Fitting an antibody to a TIGR04540 family protein

A lone cysteine sits on a helix at this site, with acidic and basic side chains nearby. It belongs to our target, a TIGR04540 family protein from Clostridiaceae, and the binder is an antibody Fv. All structures and outcomes here are model predictions, so experiments could tell a different story.

Target sequence: MRAVYRNPKELATCLKDIVDAHDDDLISYEKMEDRIMKLVEANKEAIYKEKNMSVKISNILGNKREEIINKVVQSKMKPEA

Starting design: VH: DVQLQESGPSLVKPSQTLSLTCSVTGDSIGDDYWSWIRKFPGNRLEYMGYVGLFGRAEYNPSLKSRISITRDTSKNQYYLDLNSVTTEDTATYYCANFDLEYWGQGTLVTVSA VL: DIVLTQSPATLSVTPGNSVSLSCRASQSISDDLHWYQQKSHESPRLLIKFASESISGIPSRFSGSGSGTDFTLSINSVETEDFGMYFCQQDNTEPDTFGGGTKLEIK

In silico complex, binder last:
Amino acid sequence: MRAVYRNPKELATCLKDIVDAHDDDLISYEKMEDRIMKLVEANKEAIYKEKNMSVKISNILGNKREEIINKVVQSKMKPEA
Amino acid sequence: DVQLQESGPSLVKPSQTLSLTCSVTGDSIGDDYWSWIRKFPGNRLEYMGYVGLFGRAEYNPSLKSRISITRDTSKNQYYLDLNSVTTEDTATYYCANFDLEYWGQGTLVTVSA
Amino acid sequence: DIVLTQSPATLSVTPGNSVSLSCRASQSISDDLHWYQQKSHESPRLLIKFASESISGIPSRFSGSGSGTDFTLSINSVETEDFGMYFCQQDNTEPDTFGGGTKLEIK
């Protein structure tokens, strides 16, 4: 897994697969959190616009995965104001 | 630094499965996403799908019932299987990375009786 | 699927002259438009990403512009090695799609 993705489709796909790997019991919740936070911290401006997830990334993830990622981010760091 | 090379048969009969291998050198495939693209006679390009983290794959809806993309990280290879081929599947097949910056040389596969 | 329409289908140019190639998307794709060159018997070569971003190792005579639905690849002072096919590609909306190509040929 790379730290930075300039292509929003690739970034969103990586986030999707991390969440899905946890849902399929391939990784622990803690492992999912760690990987999500690494991507969010390195790609914050691509993922979040003024506290909300980018529309392009949200559309690829779907509502359920977006909620999971937002919950992880809320528990570990605050989004930009 | 990253190099991709397609291999497999150049002739496949209708109704059979087209099976191709992409061999990747210069990087580990387990860390990235990898694509298959094809170019039909007449210069039409079609994105077929990808495989990536955890061996998860996504496919062009036009192919979803016939296509499988898999990988073997121990061989640093990923694969294309296209089932139930017809003459309309005759094309040059390319492997590439996810953002389509690095491409293999392409391999022509002809589907003919 | 997003349709990318490239024009003209064929463009004849004398080396040393400049040209512009058009790619039009059937709906807005923001700046998620990428340009490729493909010469005979070669693989596609990425020239420009995100409509206008340069690629290391690509001559500066290649430049891109546009956003939304209308995109242009410009080649200043065409050289003999530039002849071949040019494709646009979008990855804004799955599935990724390609334009039908523009053939750049010697006049």

Numbering runs sequentially along each chain. Each mutant is built on and compared with the current lead, initially the starting design.

1. Problem: Would heavy-chain Asp31→Asn hurt binding? Solution: No, it likely has no real effect. Asp31 makes a backbone hydrogen bond with target Met1. Asn also bonds to Met1, rests against target Met1 and Arg2, and adds a backbone bond to target Tyr5. The extra contacts bring no clear gain, and the lead stays.

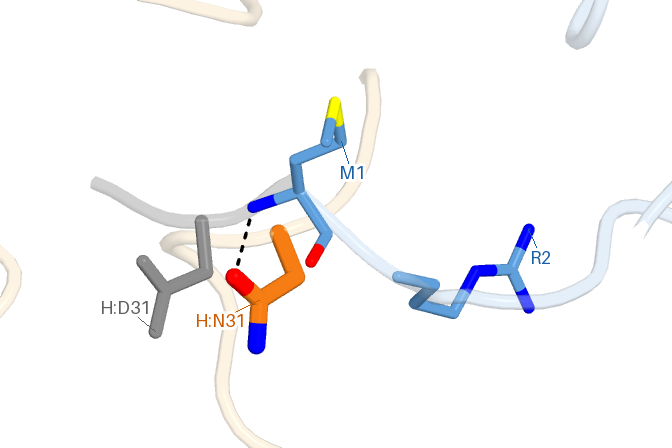
Heavy-chain Asp31→Asn beside target Met1 and Arg2, with the old side chain gray, the new one orange and target residues blue. Throughout, dashed lines are the polar contacts of just the one model drawn; the discussion ignores those that don't recur across predictions.

2. Problem: Can we make heavy-chain Tyr33→Asn/Glu58→Trp/light-chain Asn92→Tyr without losing binding? Solution: No, predicted binding drops. In the lead, Tyr33 covers target Thr13 and Cys14 and hydrogen-bonds to target Asp17, Glu58 pairs with target Lys16, and Asn92 grazes target Lys56. The mutant cannot be placed reliably, and no single swap can be blamed.

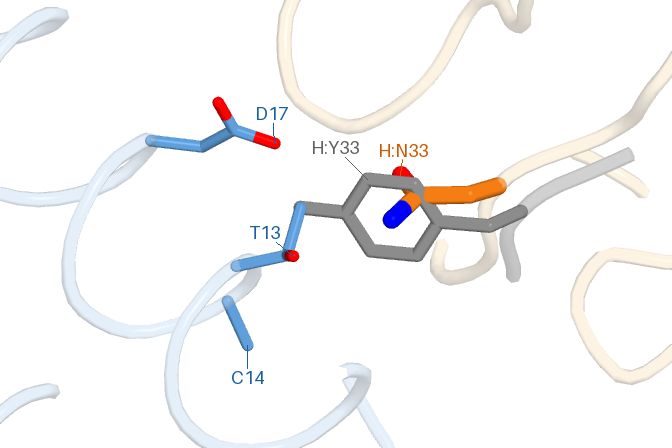
Heavy-chain Tyr33→Asn with target Thr13, Cys14 and Asp17.

3. Problem: Does light-chain Phe50→Leu gain or lose affinity? Solution: Neither, by prediction. The CDR-L2 ring lies against target Arg6, whereas Leu finds no lasting contact. Light-chain Asp31 gains a salt bridge to target Lys56, which may compensate.

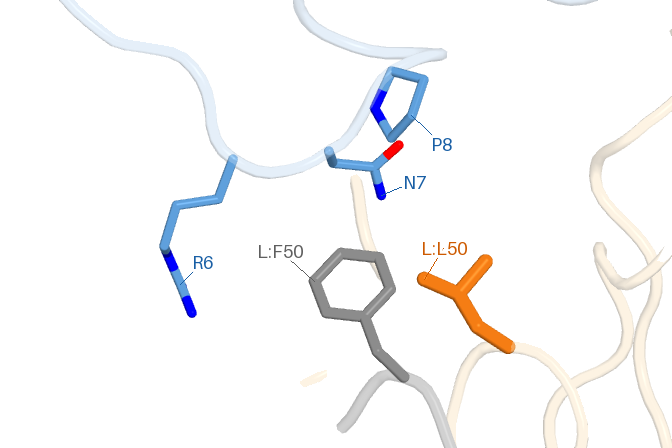
Light-chain Phe50→Leu with target Arg6, Asn7 and Pro8.

4. Problem: Would heavy-chain Asp31→Met/light-chain Phe50→Asp/Asp96→Gln help or hurt? Solution: Neither, in the model. Met31 settles against target Met1 and makes a backbone bond to target Tyr5. The light chain gives up its packing on target Arg6 and a salt bridge to target Lys9, while the heavy chain adds packing on target Arg2, Glu10 and Ile18. Gains and losses may cancel.

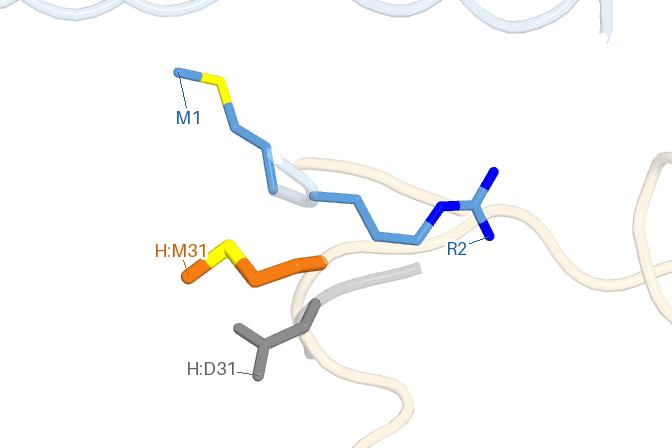
Heavy-chain Asp31→Met with target Met1 and Arg2.

5. Problem: Is binding better after heavy-chain Phe98→Gln? Solution: No, it is predicted to be far worse. This CDR-H3 ring lies across target Lys9, Glu10 and Thr13, and with Gln there is no trustworthy pose. Even charged side chains have nonpolar stems, which probably suit a greasy partner better than an amide.

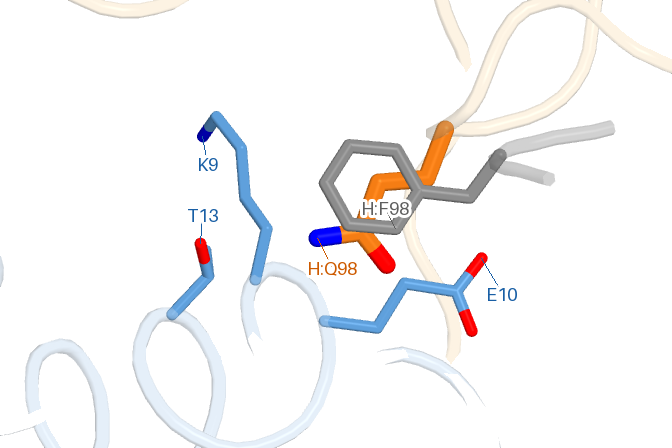
Heavy-chain Phe98→Gln with target Lys9, Glu10 and Thr13.

6. Problem: How does light-chain Asn92→Tyr compare with the current lead? Solution: It outperforms it in predicted affinity. Asn92 only brushes target Lys56, while Tyr92 makes a backbone hydrogen bond with target Asn59. Since the bond involves backbone, the ring may help by changing how CDR-L3 sits. This mutant becomes the lead, and suggests that mutant 2 suffers from its heavy-chain swaps.

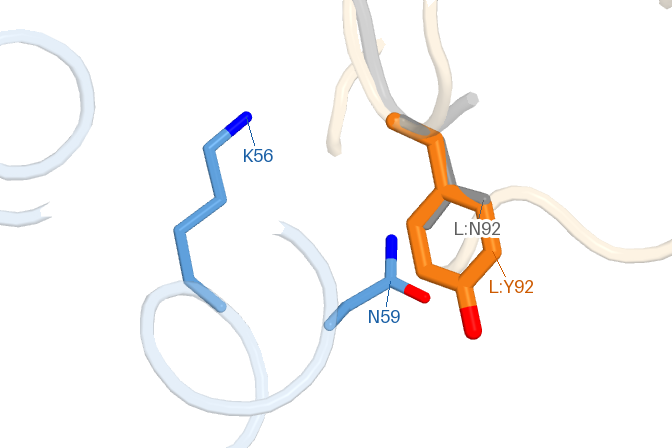
Light-chain Asn92→Tyr with target Lys56 and Asn59, the old binder laid onto the new pose.

7. Problem: Would heavy-chain Phe98→Leu hurt binding? Solution: Yes, it is predicted to hurt. Leu still touches target Lys9, Glu10 and Thr13 and adds a backbone bond to Lys9. However, heavy-chain Arg56 and Glu58 lose salt bridges to target Asp17 and Lys16, although the light chain gains others. The smaller side chain may reseat the antibody less favorably in this background.

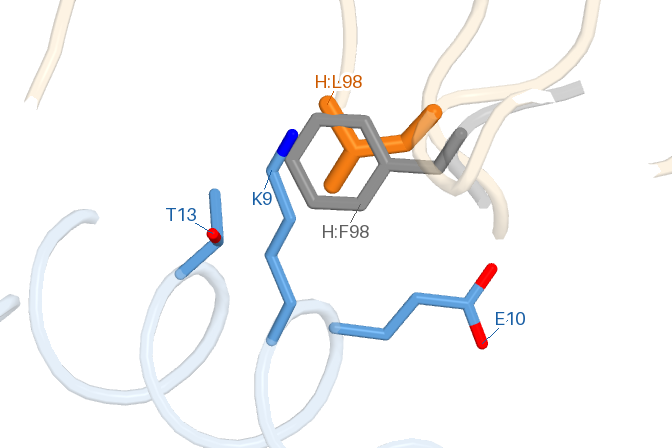
Heavy-chain Phe98→Leu with target Lys9, Glu10 and Thr13.

8. Problem: Can we make heavy-chain Asp32→Leu without losing binding? Solution: Yes, predicted binding holds steady. Asp32 pairs with target Arg2 but sits near the like-charged target Glu10. Leu simply leans on Arg2, and heavy-chain Asp27 takes over the salt bridge, which may explain the tolerance. The lead keeps Asp32.

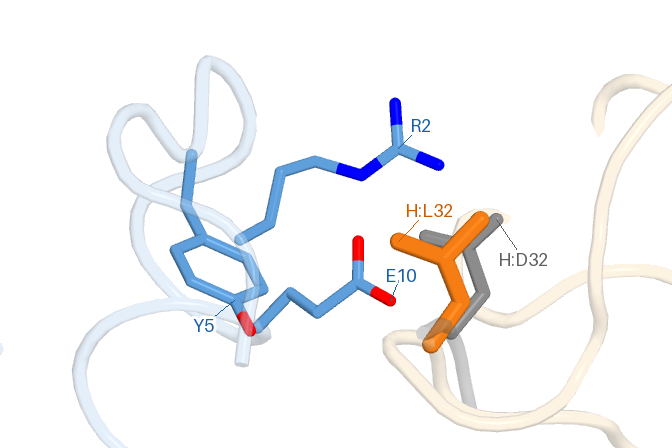
Heavy-chain Asp32→Leu with target Arg2, Tyr5 and Glu10.

9. Problem: Does heavy-chain Leu53→Tyr/Phe98→Ala/light-chain Thr93→Ser gain or lose affinity? Solution: It loses a great deal of predicted affinity. In the lead, Leu53 nestles against target Met1 and Cys14, Phe98 covers target Lys9, Glu10 and Thr13, and Thr93 skims target Asn59. The mutant has no dependable pose. Losing the Phe98 ring is a plausible cause, but the three swaps are confounded.

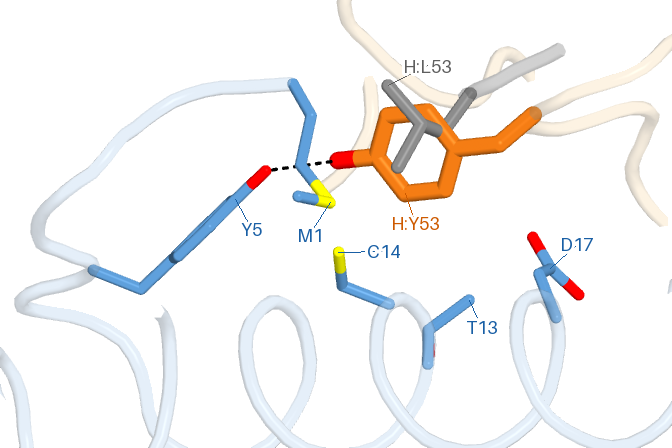
Heavy-chain Leu53→Tyr with target Met1, Tyr5, Thr13, Cys14 and Asp17.

10. Problem: Would heavy-chain Leu53→Tyr alone help or hurt? Solution: It hurts, the model says. Tyr in this CDR-H2 position touches target Met1 and Cys14 just as Leu does, but light-chain Tyr92 loses its bond to target Asn59. The larger side chain may nudge the whole antibody out of position.

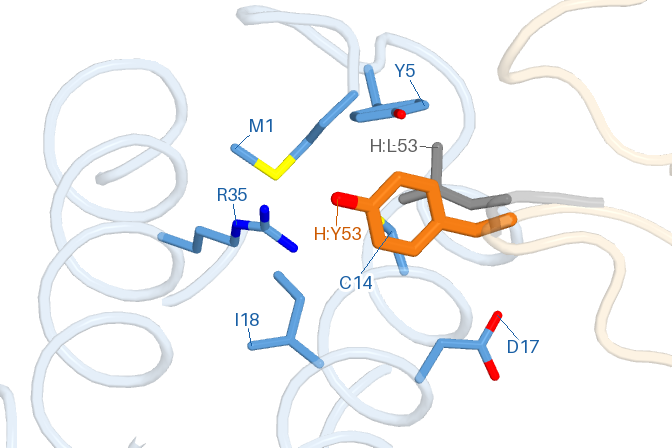
Heavy-chain Leu53→Tyr with target Met1, Tyr5, Cys14, Asp17, Ile18 and Arg35.

11. Problem: Is binding better after heavy-chain Leu53→Phe? Solution: No, it is predicted to be worse. Contact with target Met1 and Cys14 persists, but heavy-chain Phe54 leaves target Ile18 and heavy-chain Asp99 loses a hydrogen bond to target Asn7. Both aromatics cost something, so ring shape seems a likelier cause than the tyrosine hydroxyl.

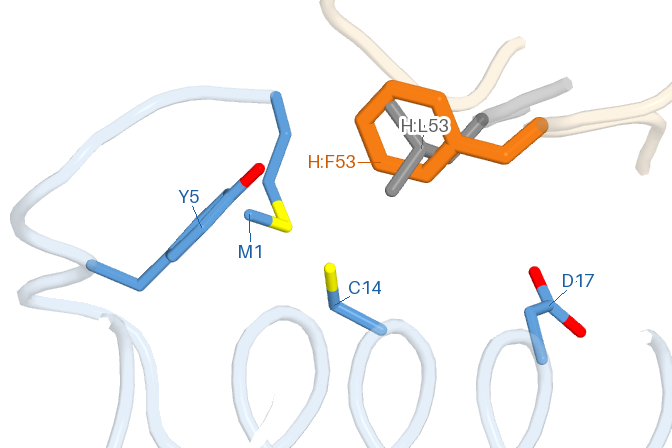
Heavy-chain Leu53→Phe with target Met1, Tyr5, Cys14 and Asp17.

12. Problem: How does light-chain Thr93→Ser compare with the current lead? Solution: It closely matches it in predicted affinity. Thr93 hardly reaches target Asn59, and Ser makes no stable contact. Light-chain Asp91 also loses its bonds to target Lys56 without evident cost. Position 93 appears peripheral, and Thr stays.

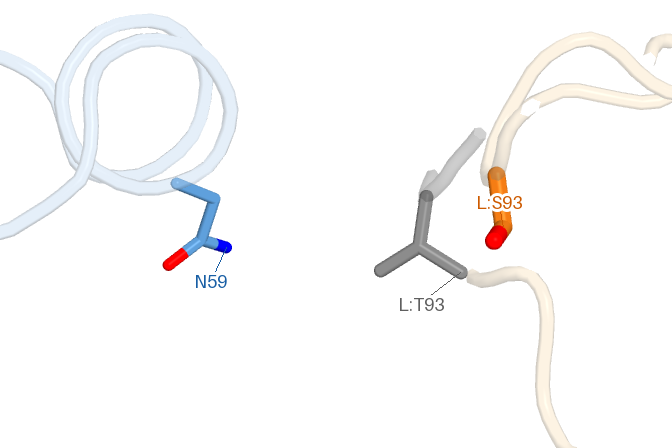
Light-chain Thr93→Ser with target Asn59.

13. Problem: Would light-chain Asp91→Ile hurt binding? Solution: Yes, a loss is predicted. Asp91 lies against target Lys9 and holds target Lys56 through a salt bridge and a backbone bond. With Ile, the pose becomes uncertain. Mutant 12 tolerates losing those bonds, so the trouble may be placing a branched hydrophobe between two lysines.

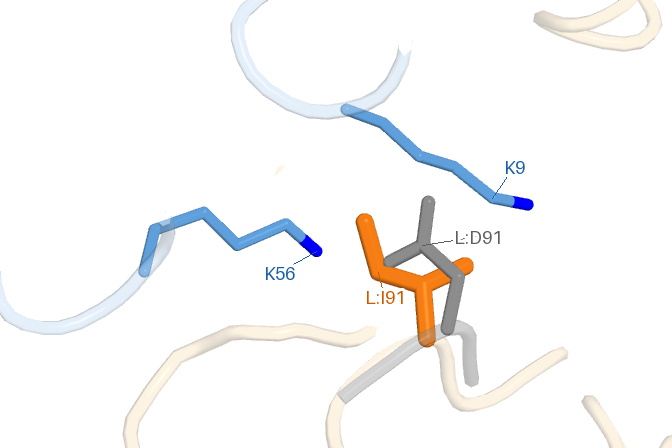
Light-chain Asp91→Ile with target Lys9 and Lys56, the mutant laid onto the earlier design's pose.

14. Problem: Can we make heavy-chain Tyr33→Leu without losing binding? Solution: Yes, predicted binding improves greatly. Tyr33 in CDR-H1 touches target Thr13 and hydrogen-bonds to target Asp17. Leu gives up that bond and covers both Thr13 and target Cys14. Heavy-chain Leu53 gains a backbone bond to Asp17, and heavy-chain Phe54 trades Asp17 for target Ile27. A compact hydrophobe probably lets the neighboring loop seat better. This is the new lead.

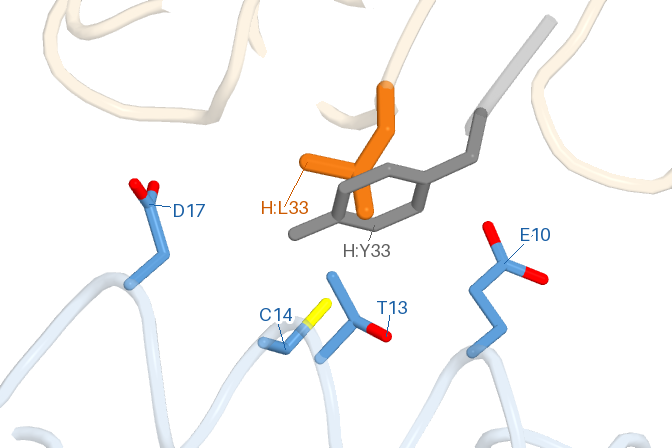
Heavy-chain Tyr33→Leu with target Glu10, Thr13, Cys14 and Asp17.

15. Problem: Does heavy-chain Glu58→Asp gain or lose affinity? Solution: It loses predicted affinity. Glu58 sits near the like-charged target Asp20, whereas the shorter Asp forms a salt bridge with target Lys16, and neighbors add contacts to target Asp17. These changes look favorable, so the contacts do not explain the result.

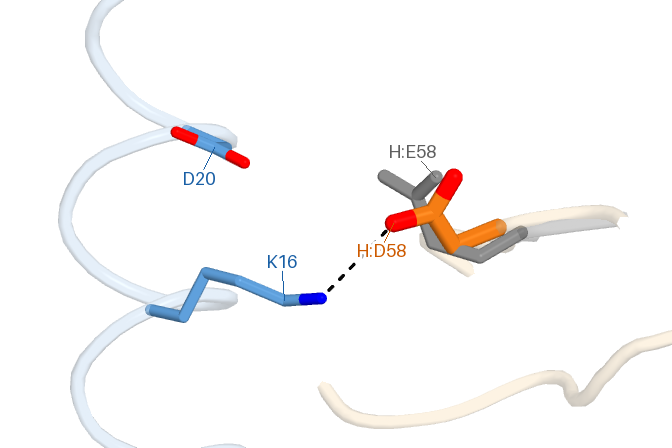
Heavy-chain Glu58→Asp with target Lys16 and Asp20.

16. Problem: Would light-chain Asp32→Ser help or hurt? Solution: It is expected to hurt. Asp32 in CDR-L1 forms a salt bridge with target Lys56, while Ser, short and neutral, keeps no consistent contact. This lysine-bearing patch seems to need the negative charge.

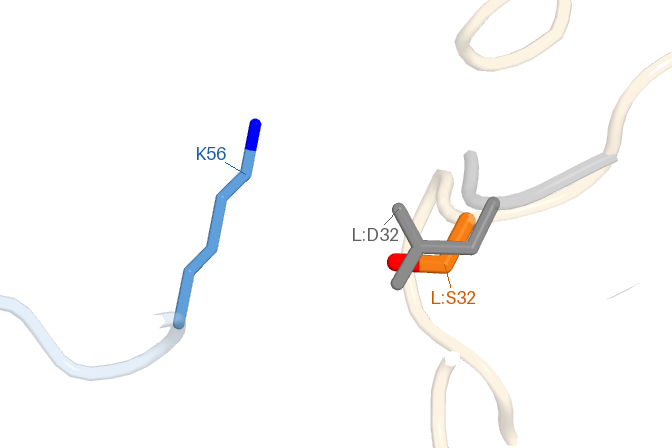
Light-chain Asp32→Ser with target Lys56.

17. Problem: Is binding better after heavy-chain Phe54→Gln? Solution: No, it is far worse by prediction. The ring fits against target Ile18, Ala21, Ile27 and Arg35, a largely nonpolar patch. With Gln the model finds no convincing pose, probably because a flexible polar side chain covers that surface poorly.

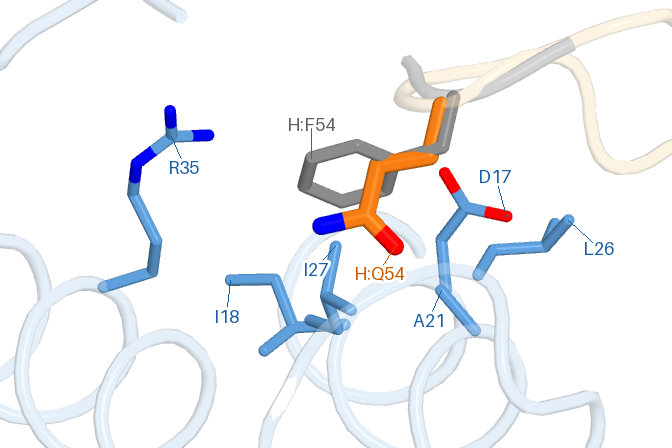
Heavy-chain Phe54→Gln with target Asp17, Ile18, Ala21, Leu26, Ile27 and Arg35, the mutant laid onto the earlier design's pose.

18. Problem: How does heavy-chain Asp31→Glu/Phe98→Leu/Asp99→Pro compare with the current lead? Solution: It outperforms it in predicted affinity and becomes the lead. Glu31 exchanges a hydrogen bond to target Met1 for packing on Met1 and target Arg2, keeping the backbone bond to target Tyr5. Leu98 retains only target Thr13. Pro99 replaces a hydrogen bond to target Asn7 with packing on Asn7 and target Glu10, and heavy-chain Glu101 now bonds to Asn7. Removing the Asp99 charge beside Glu10 may help, but no swap can claim the credit. Phe98→Leu alone hurts an earlier lead, so context appears to matter.

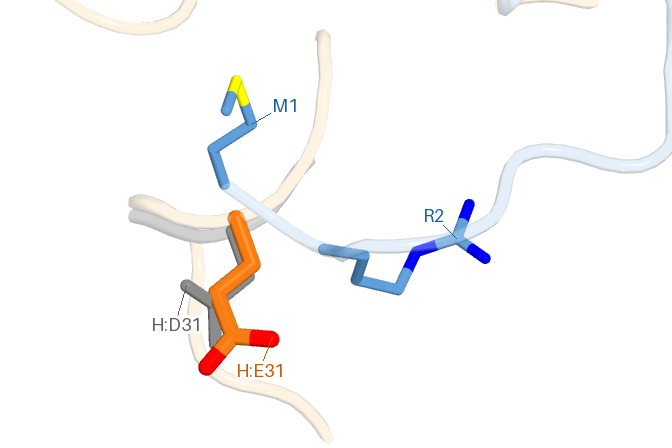
Heavy-chain Asp31→Glu with target Met1 and Arg2.

This last mutant is the best overall, carrying heavy-chain Asp31→Glu/Tyr33→Leu/Phe98→Leu/Asp99→Pro and light-chain Asn92→Tyr. It is predicted to bind far better than the starting design, with a confidently modelled interface.

Final design: VH: DVQLQESGPSLVKPSQTLSLTCSVTGDSIGEDLWSWIRKFPGNRLEYMGYVGLFGRAEYNPSLKSRISITRDTSKNQYYLDLNSVTTEDTATYYCANLPLEYWGQGTLVTVSA VL: DIVLTQSPATLSVTPGNSVSLSCRASQSISDDLHWYQQKSHESPRLLIKFASESISGIPSRFSGSGSGTDFTLSINSVETEDFGMYFCQQDYTEPDTFGGGTKLEIK

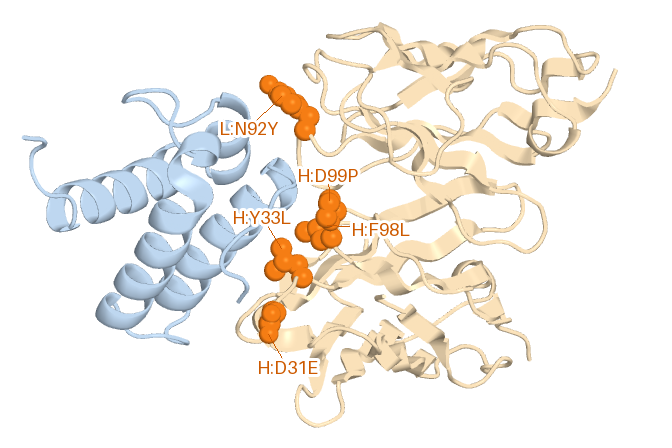
The final complex, with the target pale blue, the binder pale orange and side chains that differ from the start as orange spheres.

What does this target want? The predictions favor a nonpolar heavy-chain core: Leu33 over target Thr13 and Cys14, Leu53 against target Met1 and Cys14, and Phe54 on the patch around target Ile18 and Ile27. Heavy-chain position 98 favors a sizable hydrophobe near target Thr13, either Phe or, alongside Glu31 and Pro99, Leu.

Around that core, they favor light-chain Asp32 and Asp91 facing target Lys9 and Lys56, light-chain Tyr92 at target Asn59, and Glu over Asp at heavy-chain 58. Heavy-chain Arg56 pairs with target Asp20 and Asp24, though it is never varied. Heavy-chain 31 and 32 and light-chain 50 and 93 look more forgiving. The predictions argue against Gln at heavy-chain 54 or 98, aromatic rings at heavy-chain 53, and removing the acid from light-chain 32 or 91.